Substitutions in a minibinder against a hemerythrin-like protein

Target, a hemerythrin-like domain-containing protein from Rhodobacterales: MSDPLALAERNGLPDALRVLAEQYPRADWETHHNFTALTRFWLDRHLMFRRGMAELVATNRALLEGTLATDDAKYRLARVGQFMLQDLHGHHMIEDTQYFPVLMRQDNRLLRGFEMLDKDHHAIDAVLGQFADGANGLLQAQASGTIAAAEQFAATLEKFQTFLARHLEDEEELVVPVLLEYAPSEFDH

Starting binder, 67 residues: MSSKKEELEELIKKFYKALKKYADDPSISTYQELELLMHKLAMFGNSDEAKEAIKAFKKDHEELIEQ

Backbone model:
Amino acid sequence: MSDPLALAERNGLPDALRVLAEQYPRADWETHHNFTALTRFWLDRHLMFRRGMAELVATNRALLEGTLATDDAKYRLARVGQFMLQDLHGHHMIEDTQYFPVLMRQDNRLLRGFEMLDKDHHAIDAVLGQFADGANGLLQAQASGTIAAAEQFAATLEKFQTFLARHLEDEEELVVPVLLEYAPSEFDH
Amino acid sequence: MSSKKEELEELIKKFYKALKKYADDPSISTYQELELLMHKLAMFGNSDEAKEAIKAFKKDHEELIEQ
Repeated sequence: MSDPLALAERNGLPDALRVLAEQYPRADWETHHNFTALTRFWLDRHLMFRRGMAELVATNRALLEGTLATDDAKYRLARVGQFMLQDLHGHHMIEDTQYFPVLMRQDNRLLRGFEMLDKDHHAIDAVLGQFADGANGLLQAQASGTIAAAEQFAATLEKFQTFLARHLEDEEELVVPVLLEYAPSEFDH
Repeated sequence: MSSKKEELEELIKKFYKALKKYADDPSISTYQELELLMHKLAMFGNSDEAKEAIKAFKKDHEELIEQ
């Protein structure tokens, strides 16, 4: 394997990239004087993505278990799926253009972490494509093929959930400590 | 300081216009415009007007997930 920081390979941030995270553990974030409304808003976006992901997994499971009618399950998957496709892509575009260029210049020790996050966005874009294809396949399945399509979709959702969870956790532990330590003037008016 | 107050007033006006555009035509482009304005407003985090705008945005998204 050529890249241990790849999203599919890593189990967390390596120690070299945790230098600020160790100074600013999550439990202390919300009480820190440099924790701003921007930081709160940004973290709340991640909470919504986690909630959307959980809803997709739970809805597909209910379809497979027969505890939710097929049409109700498809309706929920379409609505929440559209939110995830739209909002996650937009969130990454804003990070790539508005946040990362500023954040990556604050502390050279973390530069490789922000490069890793950029690569994560490309990997997640690929998984979003697989998710969209799987969702459309399930939504378009005839009644006799719905369960088989939902079983295939469950594997896609597991991959998406795993990639998203790894990415969001590591991104938060890179981004928030930089905001707390450096309070870049670009983000505080 | 008056320059920052004028900037905030313009952002608030743009935000509520963008919120209405998104409500009338939910699309990737209308959402991206709305979300960008939210990030800019959040940079004025001590402003009550910015806090109210952020709250309005969150209410719409909570309704999406909780249905």

The site was mostly helical, with nonpolar target residues such as Phe41, Met48, Phe83 and Ile94 alongside the charged Asp44, Arg45 and Asp87. The binder covered it mainly with its second and third helices. All structures were computed, and each effect came from comparing those predictions rather than from measurement.

As a result of E7R+K58E+I65L, predicted affinity increased. In the binder's third helix, Leu65 packed against target Arg51 and Val80, where isoleucine had met Met48 and Phe83. Glu58 gave up the lysine's salt bridge to target Asp44, and Arg7 only grazed target His189. No one substitution could be credited, and all three entered the working design.

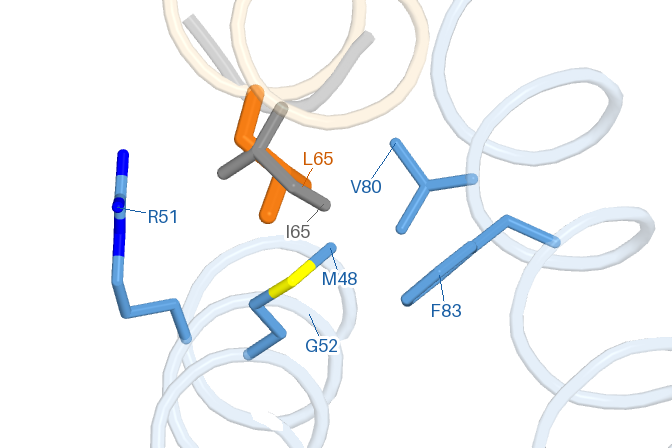
I65L beside target Met48, Arg51, Val80 and Phe83, with the old side chain gray, the new one orange and the target blue. Each close-up shows one of several predicted models, with close polar atoms joined by dashes; the text counts only contacts that most of the models share.

With Y31L+E35H+Q67N, the binder was predicted to bind less tightly. In the second helix, Leu31 lost the tyrosine's hydrogen bond to target Asp87, while His35 removed a negative charge near that aspartate and hydrogen-bonded to target Arg45. Terminal Asn67 made a backbone hydrogen bond to target Arg76. The set was dropped, its individual effects unresolved.

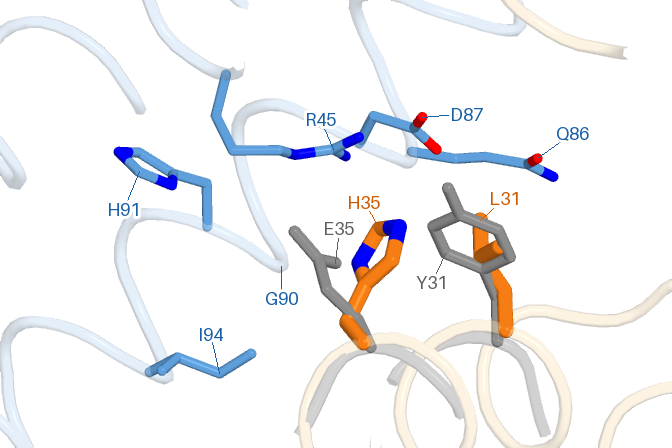
E35H and Y31L near target Arg45, Gln86, Asp87 and Ile94.

Within the binder, L65P decreased predicted affinity. Proline touched target Phe83 instead of Arg51 and Val80, and neighboring Leu64 lost its packing on target Arg79. Lacking a backbone NH, proline may have distorted the end of the helix.

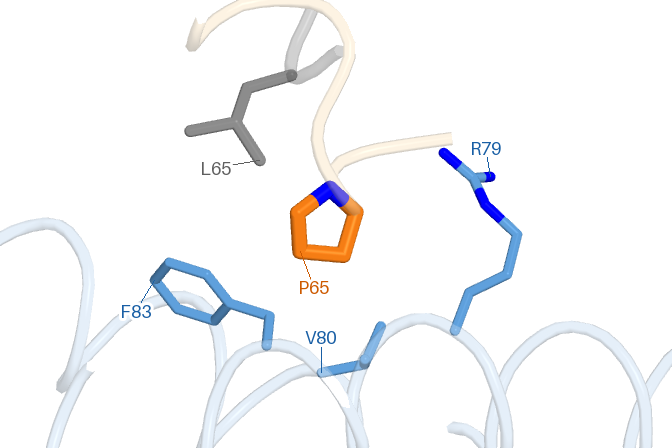
L65P near target Arg79, Val80 and Phe83, with the old binder laid onto the new pose.

Following Q32M+F44Y+L65V, computed affinity fell. Met32 packed against target Gly90 and Met93, which glutamine had only brushed, and Tyr44 kept the loop's contact with target His189. The shorter Val65, like proline, traded target Arg51 and Val80 for Phe83, a plausible but unisolated cause.

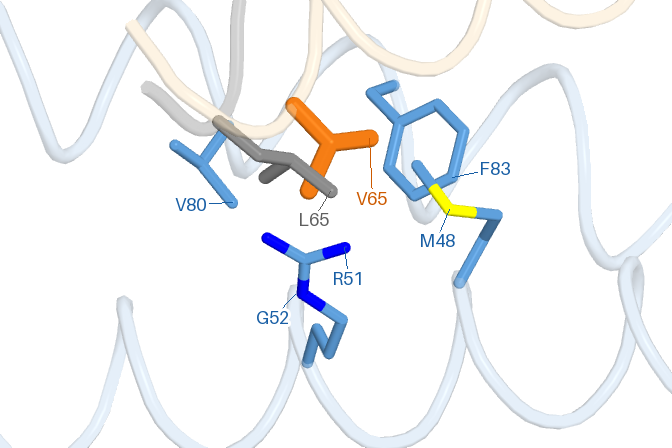
L65V among target Met48, Arg51, Val80 and Phe83.

With Y31L alone, the modelled binder held the target less tightly. Leucine still touched target Asp87, but lost the packing on Gln86 and had no hydroxyl for the hydrogen bond to Asp87. Tyrosine probably suited this polar patch by supplying both a broad ring and a donor.

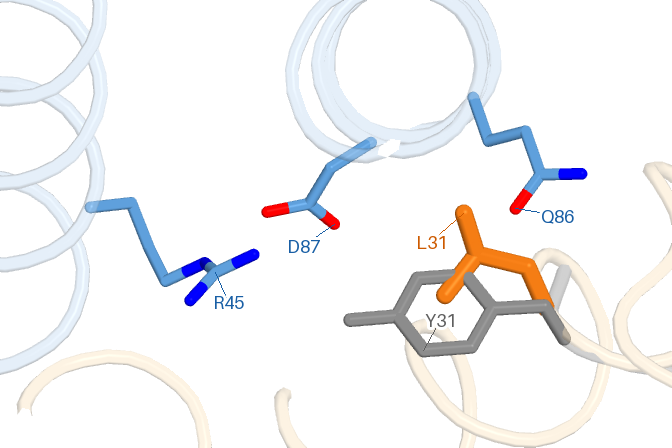
Y31L near target Arg45, Gln86 and Asp87.

The F44Q+I54E+Q67D substitutions left predicted affinity about the same. Gln44 loosened the contact with target His189, Glu54 still packed on target Phe41 but brought like charge near Asp44, and Asp67 hardly met the target. New packing elsewhere, including binder Met43 against target Tyr99, may have compensated. None was kept.

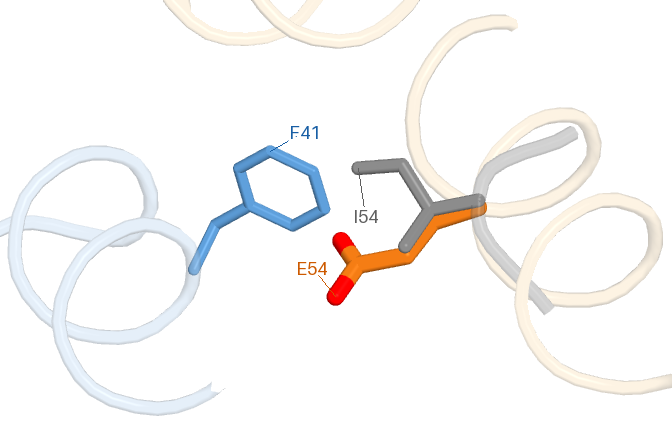
I54E beside target Phe41.

As a result of M38A, expected affinity rose. Alanine, in the second helix, packed on target Phe41 as methionine had. Binder Phe57 gained packing on that ring, and Glu58 on target Arg45, suggesting that the smaller side chain let the third helix settle closer. Ala38 joined the working design.

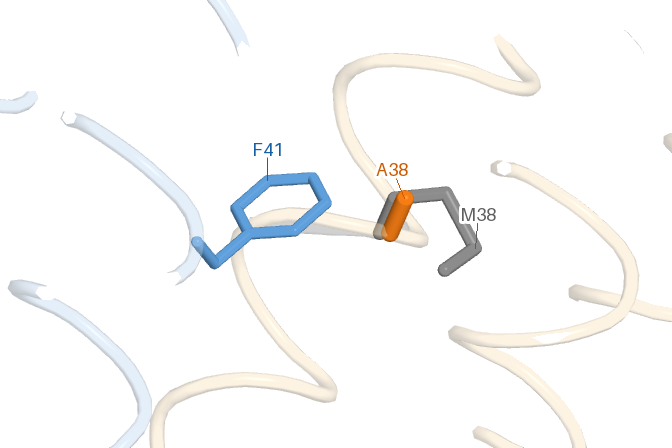
M38A beside target Phe41.

With E63K, the binder was predicted to bind about as tightly. Glutamate had made no lasting contact, and lysine merely skimmed target Arg79. This third-helix position seemed too peripheral for its charge to matter, and Glu63 stayed.

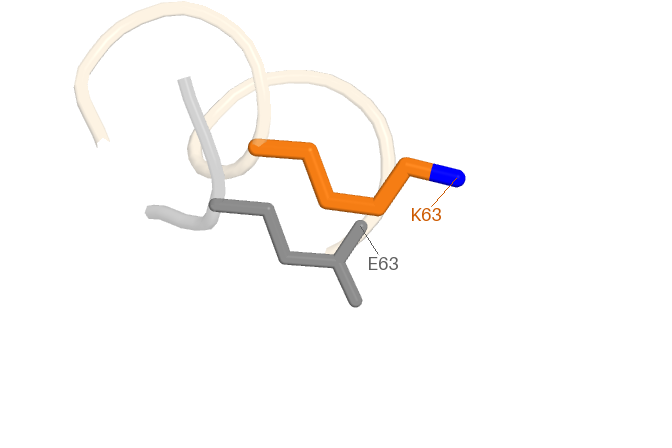
E63K, with no target residue close enough to be drawn.

Within the binder, A38Q sharply decreased predicted affinity. The complex could not be modelled reliably, so the new contacts were unknown. Since the similarly long methionine had been tolerated, the likely problem was burying a polar amide against target Phe41.

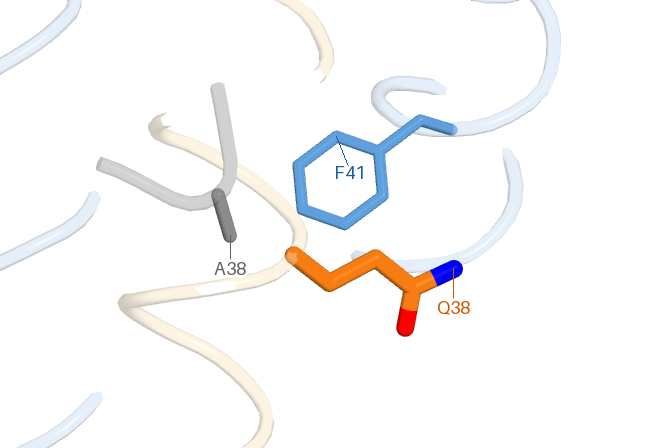
A38Q beside target Phe41.

After L36I, computed affinity dropped steeply. Leucine, in the second helix, had packed on target Ile94 and Gln98, whereas isoleucine reached only Ile94. Binder Glu35 also lost its hydrogen bond to the backbone of target His91. Branching nearer the backbone may have fitted poorly, though these modest changes did not fully explain so large an effect.

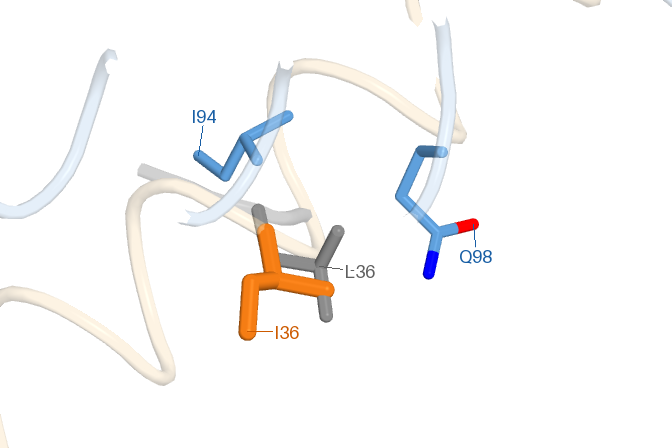
L36I beside target Ile94 and Gln98.

With Y22N, modelled binding was about as tight as before. Tyrosine, in the first helix, had packed on and hydrogen-bonded to target Gln86, while asparagine made no persistent contact. That interaction appeared dispensable, but with nothing gained, Tyr22 remained.

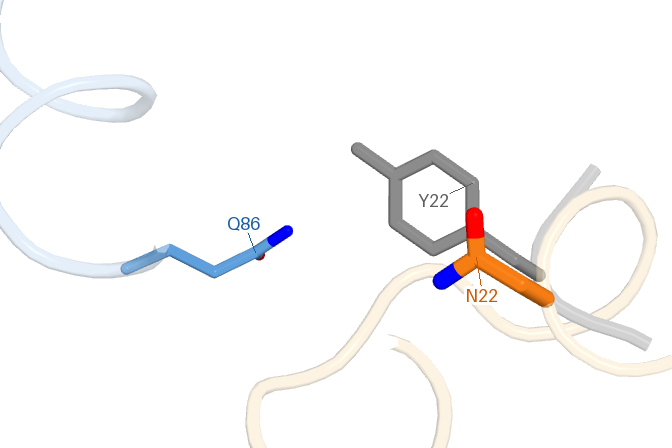
Y22N near target Gln86.

The Y22F+E35V+L64Q substitutions greatly reduced predicted affinity, and no trustworthy placement of the binder emerged. They removed the hydroxyl that had bonded to target Gln86, the carboxylate that had bonded to the target His91 backbone, and the leucine that had packed on target Arg79 and Phe83. Given the tolerance at binder position 22, the other two were likelier causes.

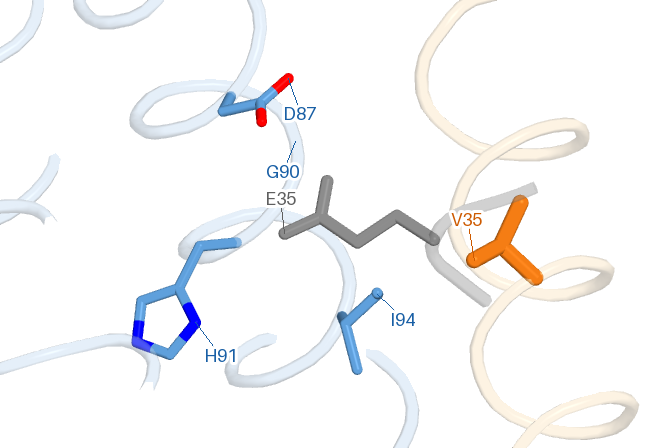
E35V near target Asp87, Gly90, His91 and Ile94.

Following Q32H, expected affinity held roughly steady. Histidine, in the second helix, packed on target Met93 and Ile94, where glutamine had lightly touched His89, Gly90 and Met93. The closer contact brought no evident benefit and was not kept.

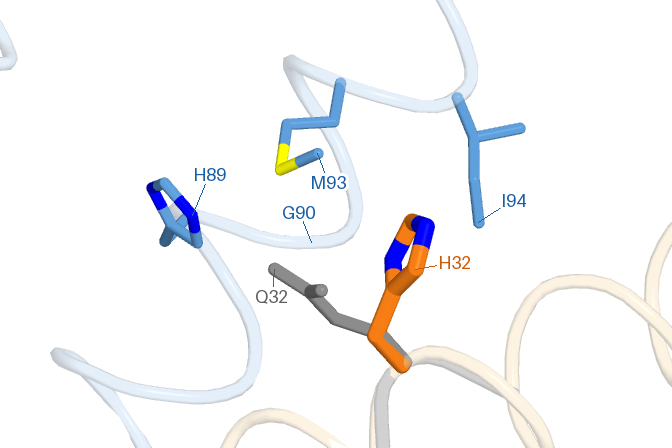
Q32H near target His89, Gly90, Met93 and Ile94.

With Q32R, the binder was likewise predicted to bind about as tightly. Arginine lay against target Met93 without forming a salt bridge. The position seemed to be a tolerant edge of the interface, and Gln32 stayed.

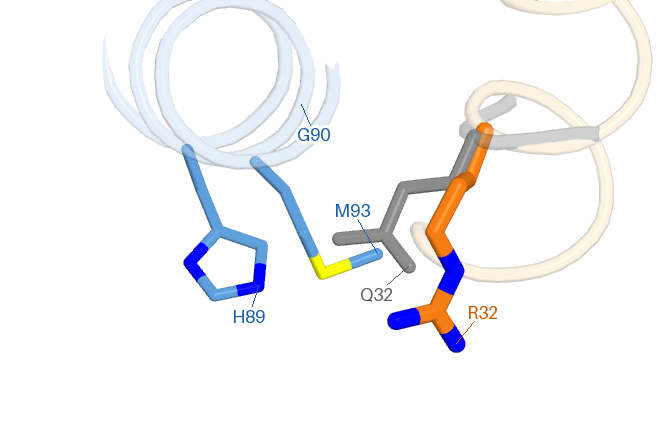
Q32R near target His89, Gly90 and Met93.

Within the binder, E35N markedly decreased predicted affinity. Asparagine removed the like charge near target Asp87 and still touched Ile94, but lost the packing on Gly90 and the hydrogen bond to the His91 backbone. Removing the charge was evidently not enough, perhaps because asparagine was too short to replace those contacts.

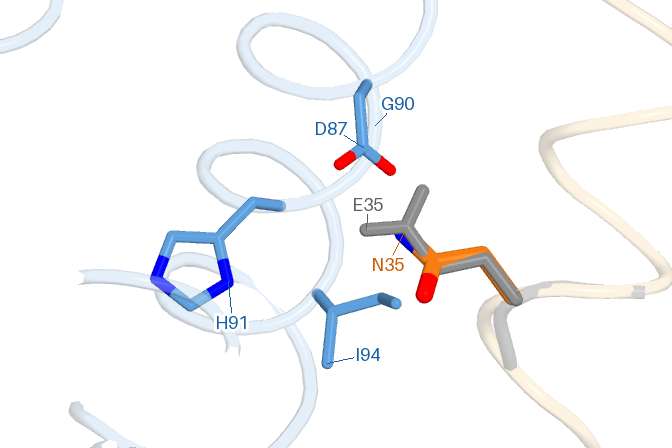
E35N near target Asp87, Gly90, His91 and Ile94.

As a result of Q32Y+F57Q+L65W, computed affinity fell heavily, leaving no dependable model of the complex. Phe57 had packed on target Phe41 and Arg45, and Leu65 among target Met48, Arg51, Gly52 and Val80. Losing the first ring or crowding the second site with tryptophan could each have been responsible, while position 32 had so far been forgiving.

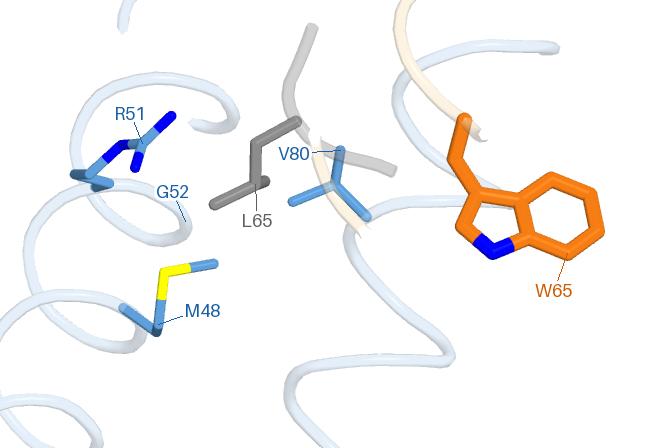
L65W near target Met48, Arg51, Gly52 and Val80, with the variant laid onto the earlier design's pose.

With E35H alone, the binder was predicted to bind more tightly. Where glutamate had set a negative charge beside target Asp87, histidine hydrogen-bonded to it and packed against Asp87, Gly90, His91 and Ile94. Its ring apparently relieved the repulsion while filling the space better than asparagine. His35 was kept, and its earlier setback may have reflected the accompanying Y31L.

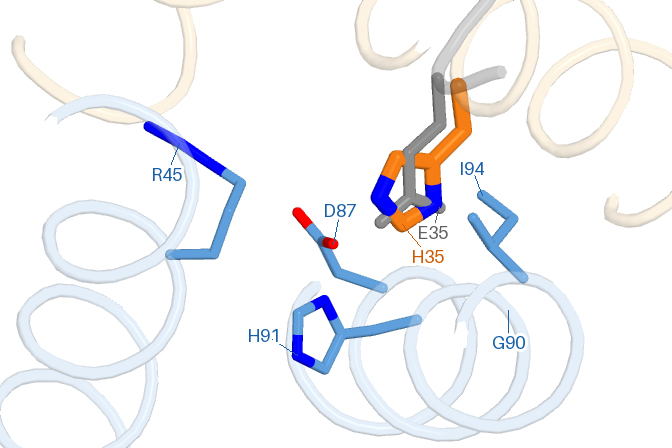
E35H near target Arg45, Asp87, Gly90, His91 and Ile94.

The best design overall carried E7R+E35H+M38A+K58E+I65L. Its interface was modelled with confidence, and its predicted binding was far better than that of the starting binder.

Final binder: MSSKKERLEELIKKFYKALKKYADDPSISTYQELHLLAHKLAMFGNSDEAKEAIKAFEKDHEELLEQ

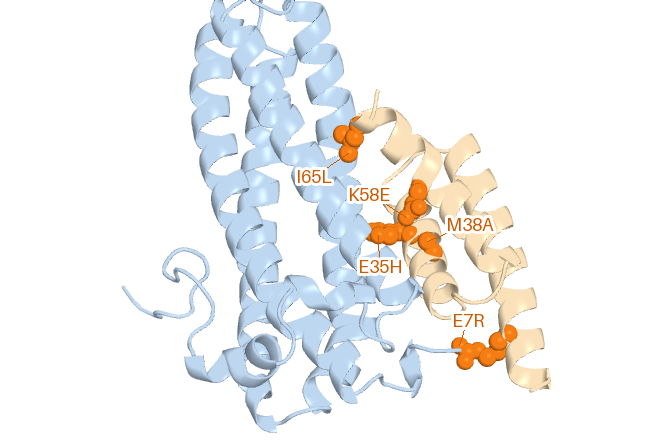
The whole final complex, with the target pale blue, the binder pale orange and the side chains that differ from the start as orange spheres.

The predictions favor hydrogen-bonding rings at target Asp87, supplied by binder Tyr31 and His35, and leucine at binder position 36 against target Ile94 and Gln98. At target Phe41, they favor a small nonpolar residue at binder position 38. Binder His39, Ala42 and Phe57 also packed there, and Met43 met target Leu38 and Phe187, but none was tested alone. Near target Met48, Val80 and Phe83, the best design used binder Leu64 and Leu65, and its Glu58 formed a salt bridge with target Arg45.

Binder positions 22, 32 and 63 appear to allow more freedom. The predictions argue against leucine at 31, asparagine at 35, isoleucine at 36, glutamine at 38 and proline at 65. They favor replacing the negative charge beside target Asp87, provided the new side chain still fills the space and makes a hydrogen bond.